# Fitting a helical minibinder to FliW

The target, the flagellar assembly factor FliW from Paenibacillus, offers a site where oily side chains lie among charged and polar loops. A binder must cover the nonpolar surface without stranding the polar groups around it, which give up water when they are buried. The design here is a 72-residue minibinder that approaches with its second and third helices.

Target sequence: MIVASTRFGKLDIPQEEIYRFVEPLFGFPELLEYAVIHQESEDIFEYLQAVGEPDLTFIVVDPFTLFPEYEFDLNDVWKKRLSIDSAEDIEVKVILTVRSQSDITANLKAPIIFNTRNKNAVQIVLDNSPYSIQHSLLGGEK

Starting binder sequence: EEKYITEEEFEEALKEATKEAKEENPEKYEIQYRFQKQLIRYFYSQLPKMTKEEFIEFLKFLVQLFINFIKQ

Predicted complex (target, then binder):
Amino acid sequence: MIVASTRFGKLDIPQEEIYRFVEPLFGFPELLEYAVIHQESEDIFEYLQAVGEPDLTFIVVDPFTLFPEYEFDLNDVWKKRLSIDSAEDIEVKVILTVRSQSDITANLKAPIIFNTRNKNAVQIVLDNSPYSIQHSLLGGEK
Amino acid sequence: EEKYITEEEFEEALKEATKEAKEENPEKYEIQYRFQKQLIRYFYSQLPKMTKEEFIEFLKFLVQLFINFIKQ
């Protein structure tokens, strides 16, 4: 399918690679379909592009790569909602917010869970965790 | 006379500023270097020219990220 992006132009993305969110991303209730765009093989972060909204692109990263101590348990309700059969099916990404050259934060409180096999996804909130929605990459909470 | 720093000049400055970290922890260095190289590319796609003041501020931020990440 053709996915329009202000950042990337028109992208021809196979339908089977489009993620469908079982609940919308927080703040974007009208948008359920997203593409993950990985530009270079060695890149650390990726882009999450909304299908149908060319101006909406998030920067996302594997949080375990940048924050080795990051951990949480995915409860059985979400495992069922995402139709997860095996840990191999799971990828986790968090949104990076780039406010300036010296102000970059990660939303460690609300990771996005992707089922890579069936392309279901959801953003969850880690209610009982110490993590921040604006974790500064310099190691402080905002 | 104001000069602008190119993406390539920035990458060389980053490499030089962080070379001790590479010897201390090559695996963590590689992860952070890839991330920061990608950040530099991202910002140059947004800002076609980076002033010397912007370069100094951004390089300081990146070096501090290296220090913090290596220490983890």
């Amino acid at each position: 399918m053709i996915v329009a992006s202000t950042r990337f132009g028109k992208l021809d993305i196979p339908q089977e690679e489009i993620y469908r969110f079982v609940e919308p991303l927080f703040g974007f209730p009208e948008l359920l379909e997203y593409a993950v765009i990985h530009q270079e093989s060695e890149d650390i972060f990726e882009y999450l592009q909304a299908v149908g909204e060319p101006d909406l692109t998030f920067i996302v990263v594997d949080p375990f790569t940048l924050f080795p101590e990051y951990e949480f348990d995915l409860n059985d309700v979400w495992k069922k909602r995402l139709s997860i059969d095996s840990a191999e099916d799971i990828e986790v990404k968090v949104i990076l917010t780039v406010r300036s050259q010296s102000d970059i934060t990660a939303n460690l409180k609300a990771p996005i869970i992707f089922n890579t096999r069936n392309k279901n996804a959801v953003q969850i909130v880690l209610d009982n965790s110490p993590y921040s929605i604006q974790h500064s990459l310099l190691g402080g909470e905002k | 006379e104001e000069k602008y720093i190119t993406e390539e000049e920035f990458e060389e400055a980053l490499k030089e500023a962080t070379k001790e970290a590479k010897e201390e922890n090559p695996e963590k260095y590689e992860i952070q270097y890839r991330f920061q190289k990608q950040l530099i590319r991202y910002f140059y796609s947004q800002l076609p020219k980076m002033t010397k003041e912007e370069f100094i501020e951004f390089l300081k931020f990146l070096v501090q990220l290296f220090i913090n990440f290596i220490k983890q």

Every structure here is a prediction, and each verdict on binding is computed from those structures rather than measured. Each round applies substitutions to the reference, the best design so far, and compares the result with it.

## The faces of the second and third helices

Is the R34S/Q38V/E57D/L65V variant going to bind the target worse? Yes, it is predicted to bind far worse, and no reliable complex emerges. In the reference, binder Gln38 hydrogen-bonds to the target's Asp43 and the backbone of Ile44 and Phe45, which valine's side chain cannot do. The other substitutions shorten binder residues that reach target Glu42 and Ile44 (Arg34), Ser102 (Glu57), and Leu137 and Leu138 (Leu65). Any of them could contribute.

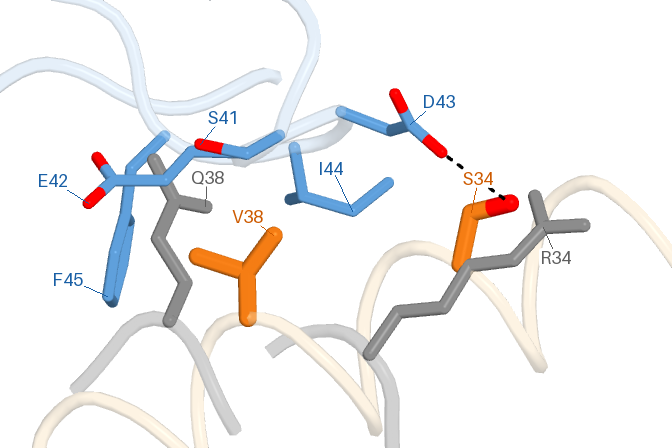
Q38V and R34S near target Glu42, Asp43, Ile44 and Phe45, with old side chains in gray, new ones in orange and target residues in blue. These views use one predicted model apiece and draw its polar contacts as dashes; some don't hold up in repeat predictions, and the text doesn't count them.

Is F35L/R41E/Y42F/F43E a poorer binder than the reference? Yes, much poorer by prediction, with no dependable placement on FliW. Binder Phe35 normally nestles among target Ile44, Phe45, Leu66, Leu96 and Leu137, and leucine offers less surface. R41E turns a salt bridge with target Asp43 into a likely repulsion, F43E brings charge toward target Val98, and Y42F removes a hydroxyl from the ring beside target Arg7.

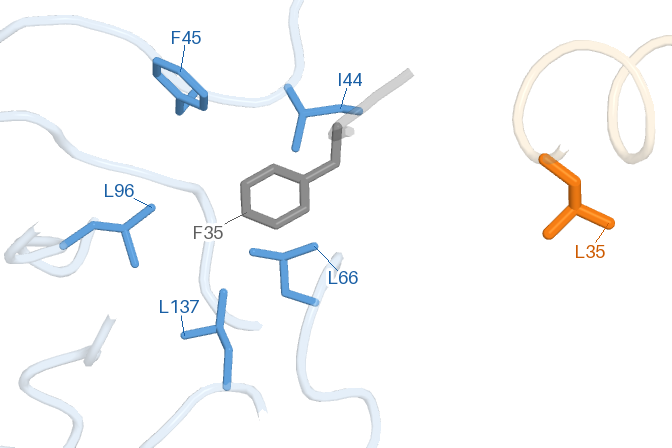
F35L, laid onto the reference pose, among target Ile44, Phe45, Leu66, Leu96 and Leu137.

If the binder carried Q38Y/F43M/Q46W/Q72L, would its binding get stronger? No, it is expected to weaken sharply, and the model cannot settle on a complex. Bulky rings replace the amides of binder Gln38 and Gln46, the latter a hydrogen-bond partner of target Arg7. Binder Phe43 gives up the flat ring that lies against target Val98, Ser100 and Gln101. Gln72, at the binder's tip, only grazes the target and seems a lesser suspect.

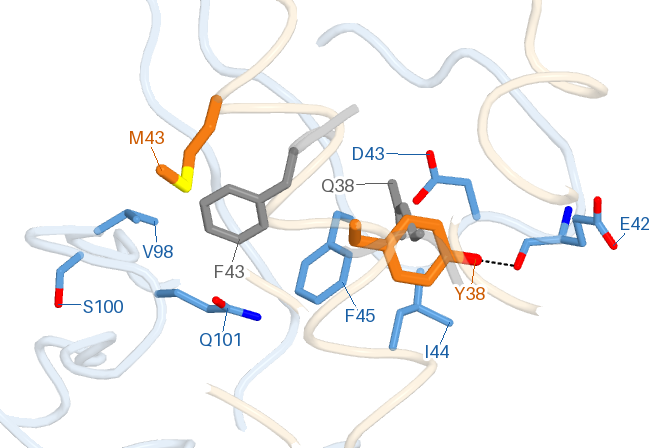
Q38Y and F43M near target Asp43, Ile44, Phe45, Val98, Ser100 and Gln101.

Tighter or looser binding after F35Y/Y42W/F61L/F69Y? Far looser in the prediction, which yields no trustworthy arrangement. Hydroxyls are added to binder Phe35 and Phe69, both of which touch target Leu66 and may have no polar partner to offer them. Tryptophan needs more room than binder Tyr42 beside target Ile59 and Val98, while leucine shrinks binder Phe61 against target Ile104 and Leu138.

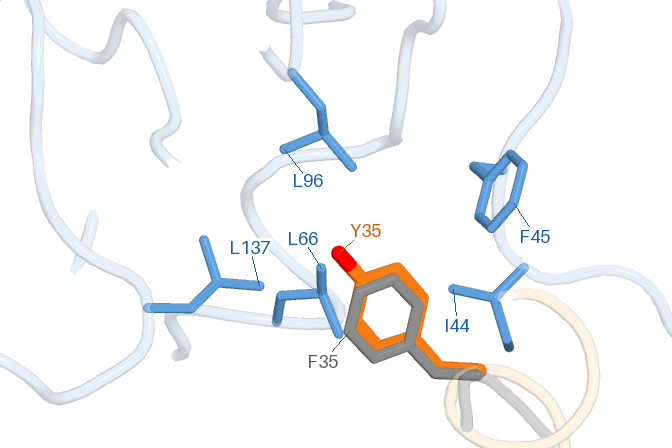
F35Y, superimposed on the reference pose, among target Ile44, Phe45, Leu66, Leu96 and Leu137.

Is K49R/E54Q/F58M/F61Y a gain-of-affinity combination? Yes, predicted affinity improves, and this becomes the reference. Binder Tyr61 keeps phenylalanine's contacts with target Ser102, Ile104 and Leu138 and adds a hydrogen bond to the Ile104 backbone. Binder Met58 still rests against target Gln101, Gln54 still just brushes it, and Arg49 has no lasting contact. The new hydrogen bond is a plausible cause, though F61Y is not tested alone.

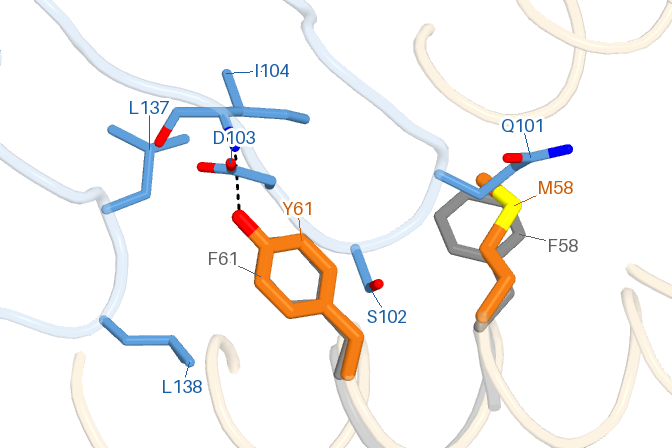
F61Y and F58M beside target Gln101, Ser102, Ile104 and Leu138.

## Around the target's Phe45 and Val98

Is the L39V/F43M/L47R/Q54I variant going to bind worse? Yes, far worse in the model, which finds no convincing binding mode. Binder Leu39 spans target Phe45 and Ile104, a reach that the shorter valine may lack, and binder Phe43 again loses its ring. Binder positions 47 and 54 only skim target Gln101, so the central substitutions are the likelier causes.

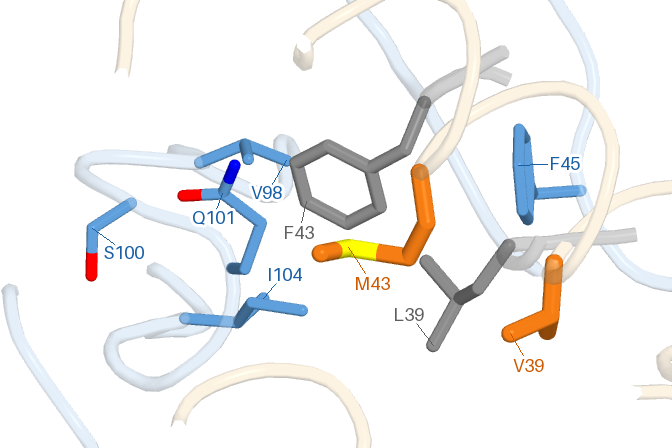
F43M and L39V, laid onto the reference pose, near target Phe45, Val98, Ser100, Gln101 and Ile104.

Is Q38F/F43L/Q46Y/E57Q a poorer binder than the reference? Yes, a much poorer one as computed, and its position on FliW is uncertain. Phenylalanine cannot make binder Gln38's side-chain hydrogen bonds to the target loop, and leucine is smaller than binder Phe43. Binder residues facing target Arg7 (Gln46) and Ser102 (Glu57) change too, so the blame cannot be divided.

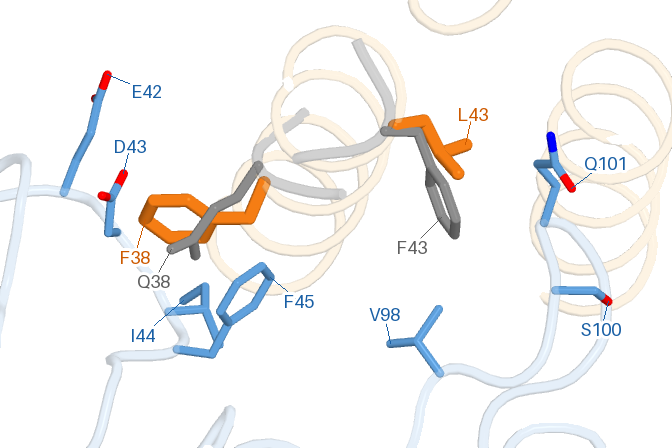
Q38F and F43L, placed on the reference pose, near target Asp43, Ile44, Phe45, Val98 and Gln101.

If the binder carried Q38S/L39F/Q54D/F69H, would it bind more strongly? No, predicted binding falls steeply, leaving no credible complex. Serine is polar but probably too short to bridge the target loop as binder Gln38 does. At binder position 39, phenylalanine may crowd target Phe45 and Ile104. Histidine makes binder position 69 more polar against target Leu66, and Q54D adds charge near target Gln101.

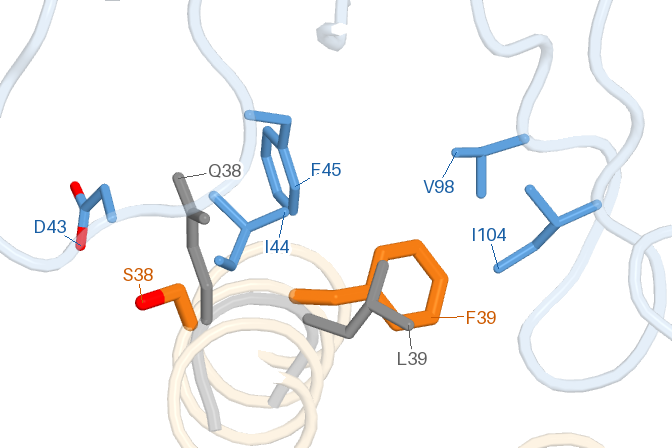
L39F and Q38S, overlaid on the reference pose, near target Asp43, Ile44, Phe45 and Ile104.

## The target's Arg7 and its neighbors

Tighter or looser binding after R34K/Y42F? Much looser, the prediction says, mild as both substitutions look. Binder Lys34 keeps arginine's contact with target Ile44 but loses Glu42. Binder Phe42 retains target Arg7 and Ile59 but no longer reaches Tyr47 or Val98.

Elsewhere, binder Phe43 trades target Ser100 for Ile104, binder Gln46 loses its hydrogen bond to target Arg7, and binder Phe69 leaves target Leu66. Such scattered changes suggest that the whole binder shifts, although either substitution could be responsible.

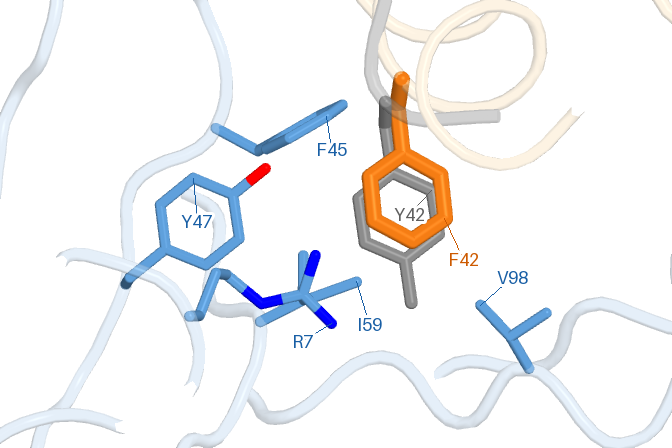
Y42F among target Arg7, Phe45, Tyr47, Ile59 and Val98.

Is Y33F/S45E a gain-of-affinity pair? No, computed affinity is essentially unchanged, and the reference stays. Binder Glu45 forms a salt bridge with target Arg7 where serine made a hydrogen bond, but binder Gln46 loses its own bond to that arginine. The gain and loss may cancel. Binder position 33 has no persistent target contact with either ring.

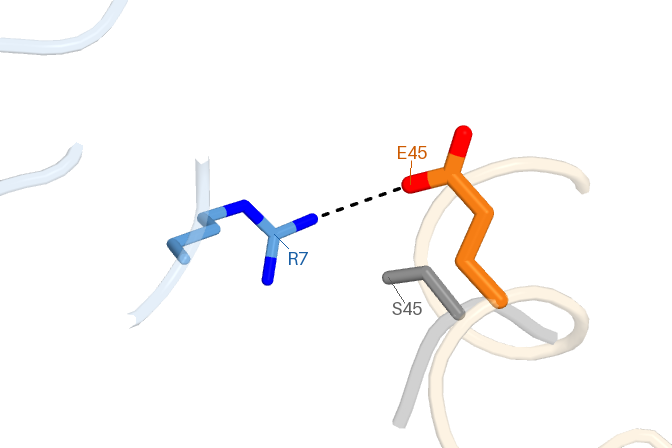
S45E beside target Arg7.

Is the Q46E/L47N variant going to bind worse? No, it is predicted to bind better, and both substitutions are carried forward. Binder Glu46 turns glutamine's hydrogen bond with target Arg7 into a salt bridge, adding charge attraction with a side chain of nearly the same shape. Binder Asn47 gives up leucine's faint touch on target Gln101, and binder Tyr61 gains contact with target Asp103. The salt bridge is an appealing explanation, but L47N may share the credit.

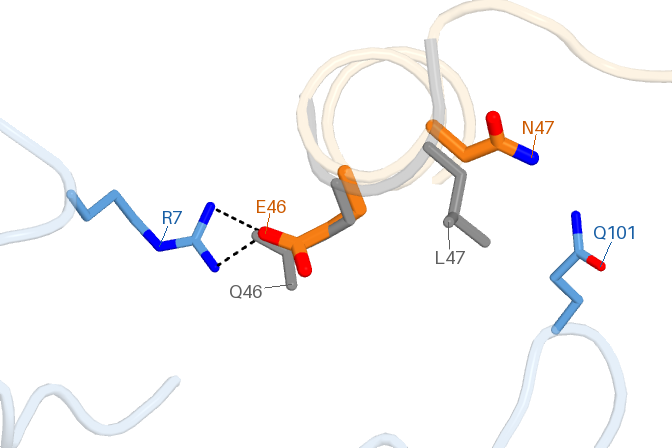
Q46E and L47N with target Arg7 and Gln101.

## The Leu66 patch and the binder's outer surface

Is I31L/F69L a poorer binder than the reference? Yes, poorer by prediction. Binder Leu31 meets target Thr65 more fully than isoleucine did, but binder Leu69 only grazes target Leu66, which phenylalanine lay against.

Binder Tyr61 gains target Gln101 but loses Asp103 and its bond to the Ile104 backbone. Binder Glu57 loses its hydrogen bond to target Ser102, while binder Asn68 gains one to the target's Leu137 backbone. The Phe69 ring may help seat the third helix, though I31L could also move it.

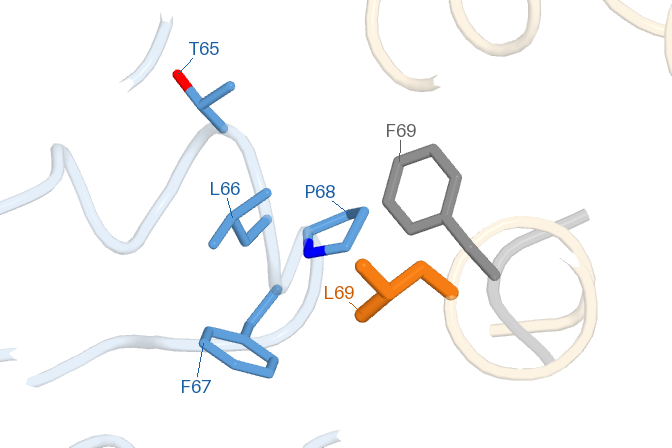
F69L beside target Thr65, Leu66, Phe67 and Pro68.

If the binder carried K3V/Y33F, would its binding get stronger? No, modelled binding stays about the same, and the pair is not kept. Neither binder position holds a contact with FliW before or after, which probably explains the indifference.

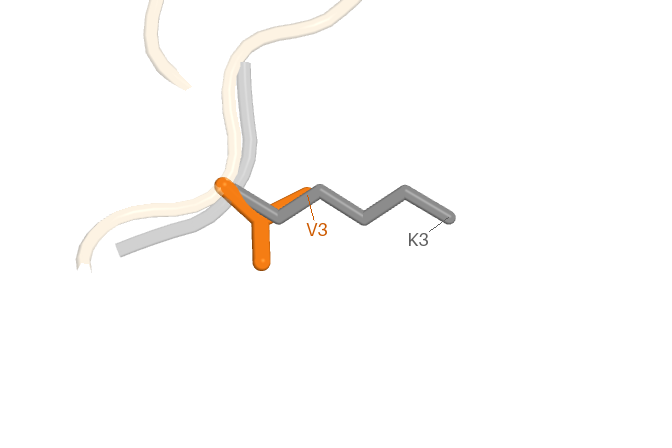
K3V, with no target residue near enough to be drawn.

Tighter or looser binding after F35L/F43I? Looser, according to the model. Binder Leu35 still touches target Ile44 and Phe45 but loses Leu66, Leu96 and Leu137. Binder Ile43 keeps target Gln101 but loses Val98 and Ser100. New contacts, from binder Ile31 to target Thr65 and binder Glu57 to target Gln101 and Ser102, apparently do not compensate. Both replacements are hydrophobic, so size and shape seem to matter beyond oiliness.

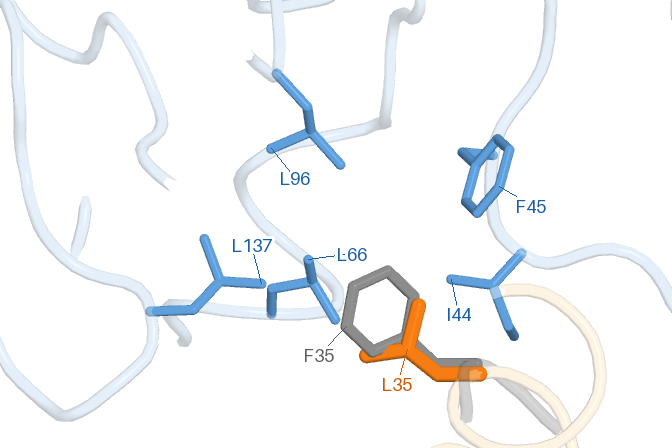
F35L among target Ile44, Phe45, Leu66, Leu96 and Leu137.

## The loops flanking the site

Is R34W/Q38K/E57S/F69L a gain-of-affinity combination? No, it greatly reduces predicted affinity, and no well-defined complex results. Lysine at binder position 38 might seem to suit target Asp43, but it cannot both donate and accept hydrogen bonds as glutamine can. The binder also loses Arg34 beside target Glu42, Glu57's reach toward target Ser102, and the Phe69 ring on target Leu66.

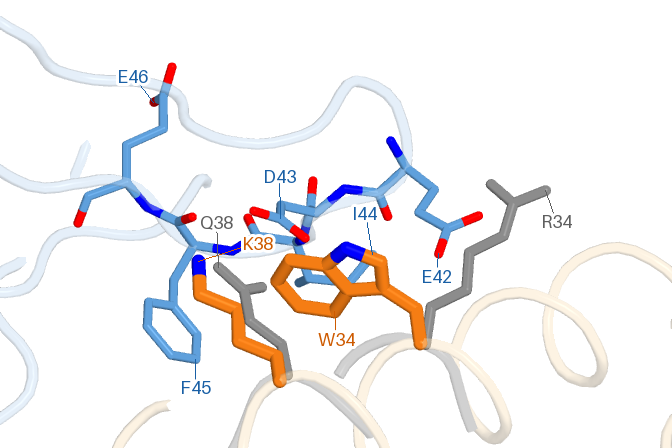
Q38K and R34W, laid onto the reference pose, near target Glu42, Asp43, Ile44 and Phe45.

Is the S45E/I67K variant going to bind worse? No, it is expected to bind about equally, and the reference stands. Binder Ser45, now only marginally in touch with target Arg7, gives way to a glutamate that forms a salt bridge with it. Since binder Glu46 already pairs with that arginine, another acid may add little. Binder position 67 stays clear of the target.

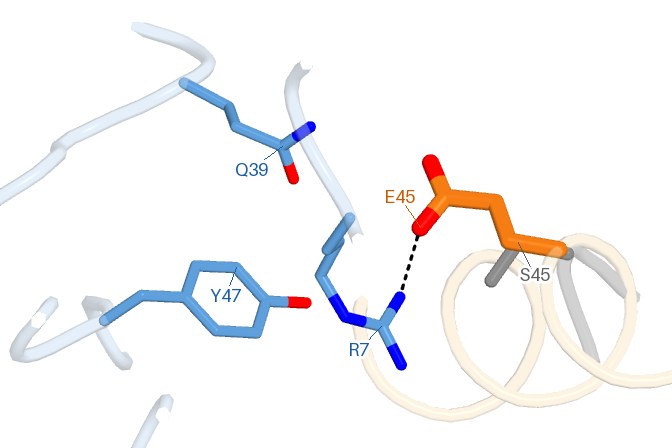
S45E near target Arg7, Gln39 and Tyr47.

Is F10A/F43Y/M50L/M58F a poorer binder than the reference? Yes, it is computed to be poorer. Binder Tyr43 keeps the contacts with target Val98, Ser100 and Gln101 and adds a hydrogen bond to the Ser100 backbone. Binder Phe58 meets target Gln101 as methionine did, while Leu50 loses a faint contact with it.

However, binder Glu57 loses its bond to target Ser102, and binder Tyr61 loses target Asp103. F10A, away from the interface in the first helix, might loosen the binder's fold, but the contacts do not identify a cause.

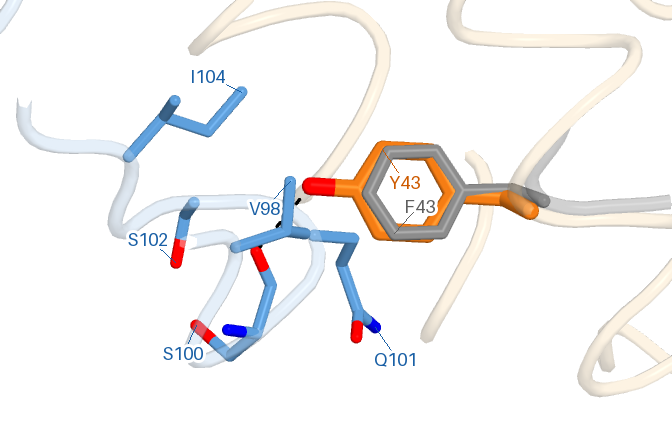
F43Y near target Val98, Ser100, Gln101, Ser102 and Ile104.

If the binder carried E1N/F43L/S45E/Q54E, would it bind more strongly? No, predicted binding weakens greatly. Binder Leu43 retains target Gln101 but loses Val98 and Ser100. The binder also loses Leu39's contact with target Phe45, Glu57's bond to Ser102 and Tyr61's contact with Asp103, although its Glu45 pairs with target Arg7. Binder position 1 stays away from the target and position 54 remains peripheral. S45E appeared in neutral variants earlier, so F43L is the leading suspect, without being isolated.

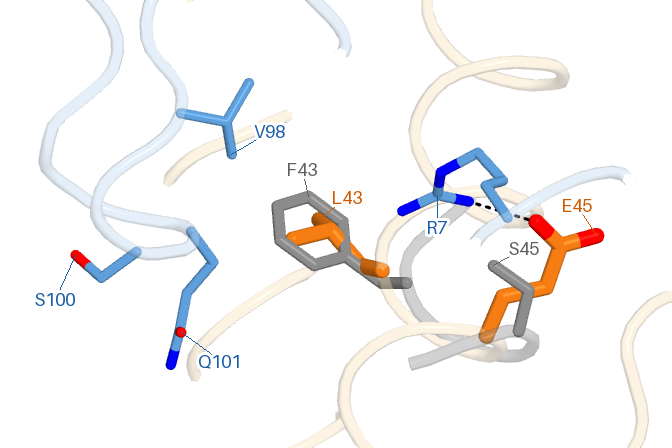
F43L and S45E with target Arg7, Val98, Ser100 and Gln101.

## What FliW wants from a binder

The best design is the reference set by Q46E/L47N, carrying Q46E/L47N/K49R/E54Q/F58M/F61Y relative to the start. It is predicted to bind better than the starting design, with a confidently modelled interface.

Final binder sequence: EEKYITEEEFEEALKEATKEAKEENPEKYEIQYRFQKQLIRYFYSENPRMTKEQFIEMLKYLVQLFINFIKQ

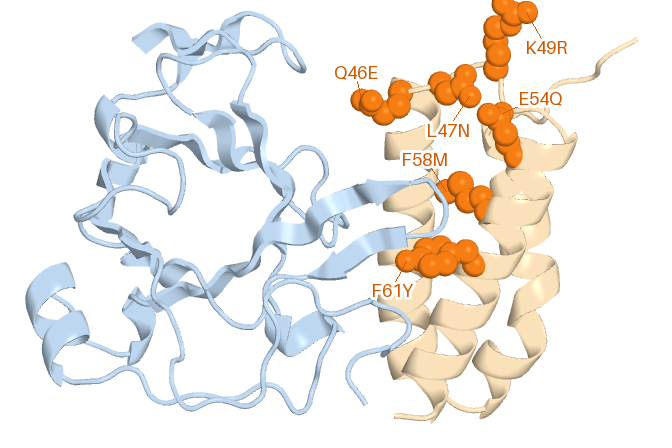
The whole final complex, with the target in pale blue, the binder in pale orange and side chains that differ from the start as orange spheres.

The predictions favor a full-sized hydrophobic center on the binder's second helix: Phe35 in the target's Ile44, Phe45 and leucine cluster, Leu39 against Phe45 and Ile104, Tyr42 over Ile59 and Val98, and Phe43 along Val98 to Gln101. On the third helix they favor Tyr61, which combines ring contact with a bond to the target's Ile104 backbone. Binder Leu65 covers target Leu137 and Leu138, and binder Phe69 covers target Leu66.

Around that center, the predictions favor polar groups matched to their partners. Binder Gln38 bonds to the target loop from Asp43 to Phe45. Binder Arg34, Lys37 and Arg41 face the target's acidic Glu42 and Asp43, binder Glu46 pairs with target Arg7, and binder Glu57 bonds to target Ser102.

The predictions argue against shrinking the central rings or trusting a substitution because it looks conservative. Every variant that replaces binder Gln38 or Phe43 fares worse, though always with other substitutions present. An acid at binder position 45 and changes at positions 3, 33 and 67 bring no predicted gain, and a new hydrogen bond or salt bridge looks most promising when the surrounding contacts survive.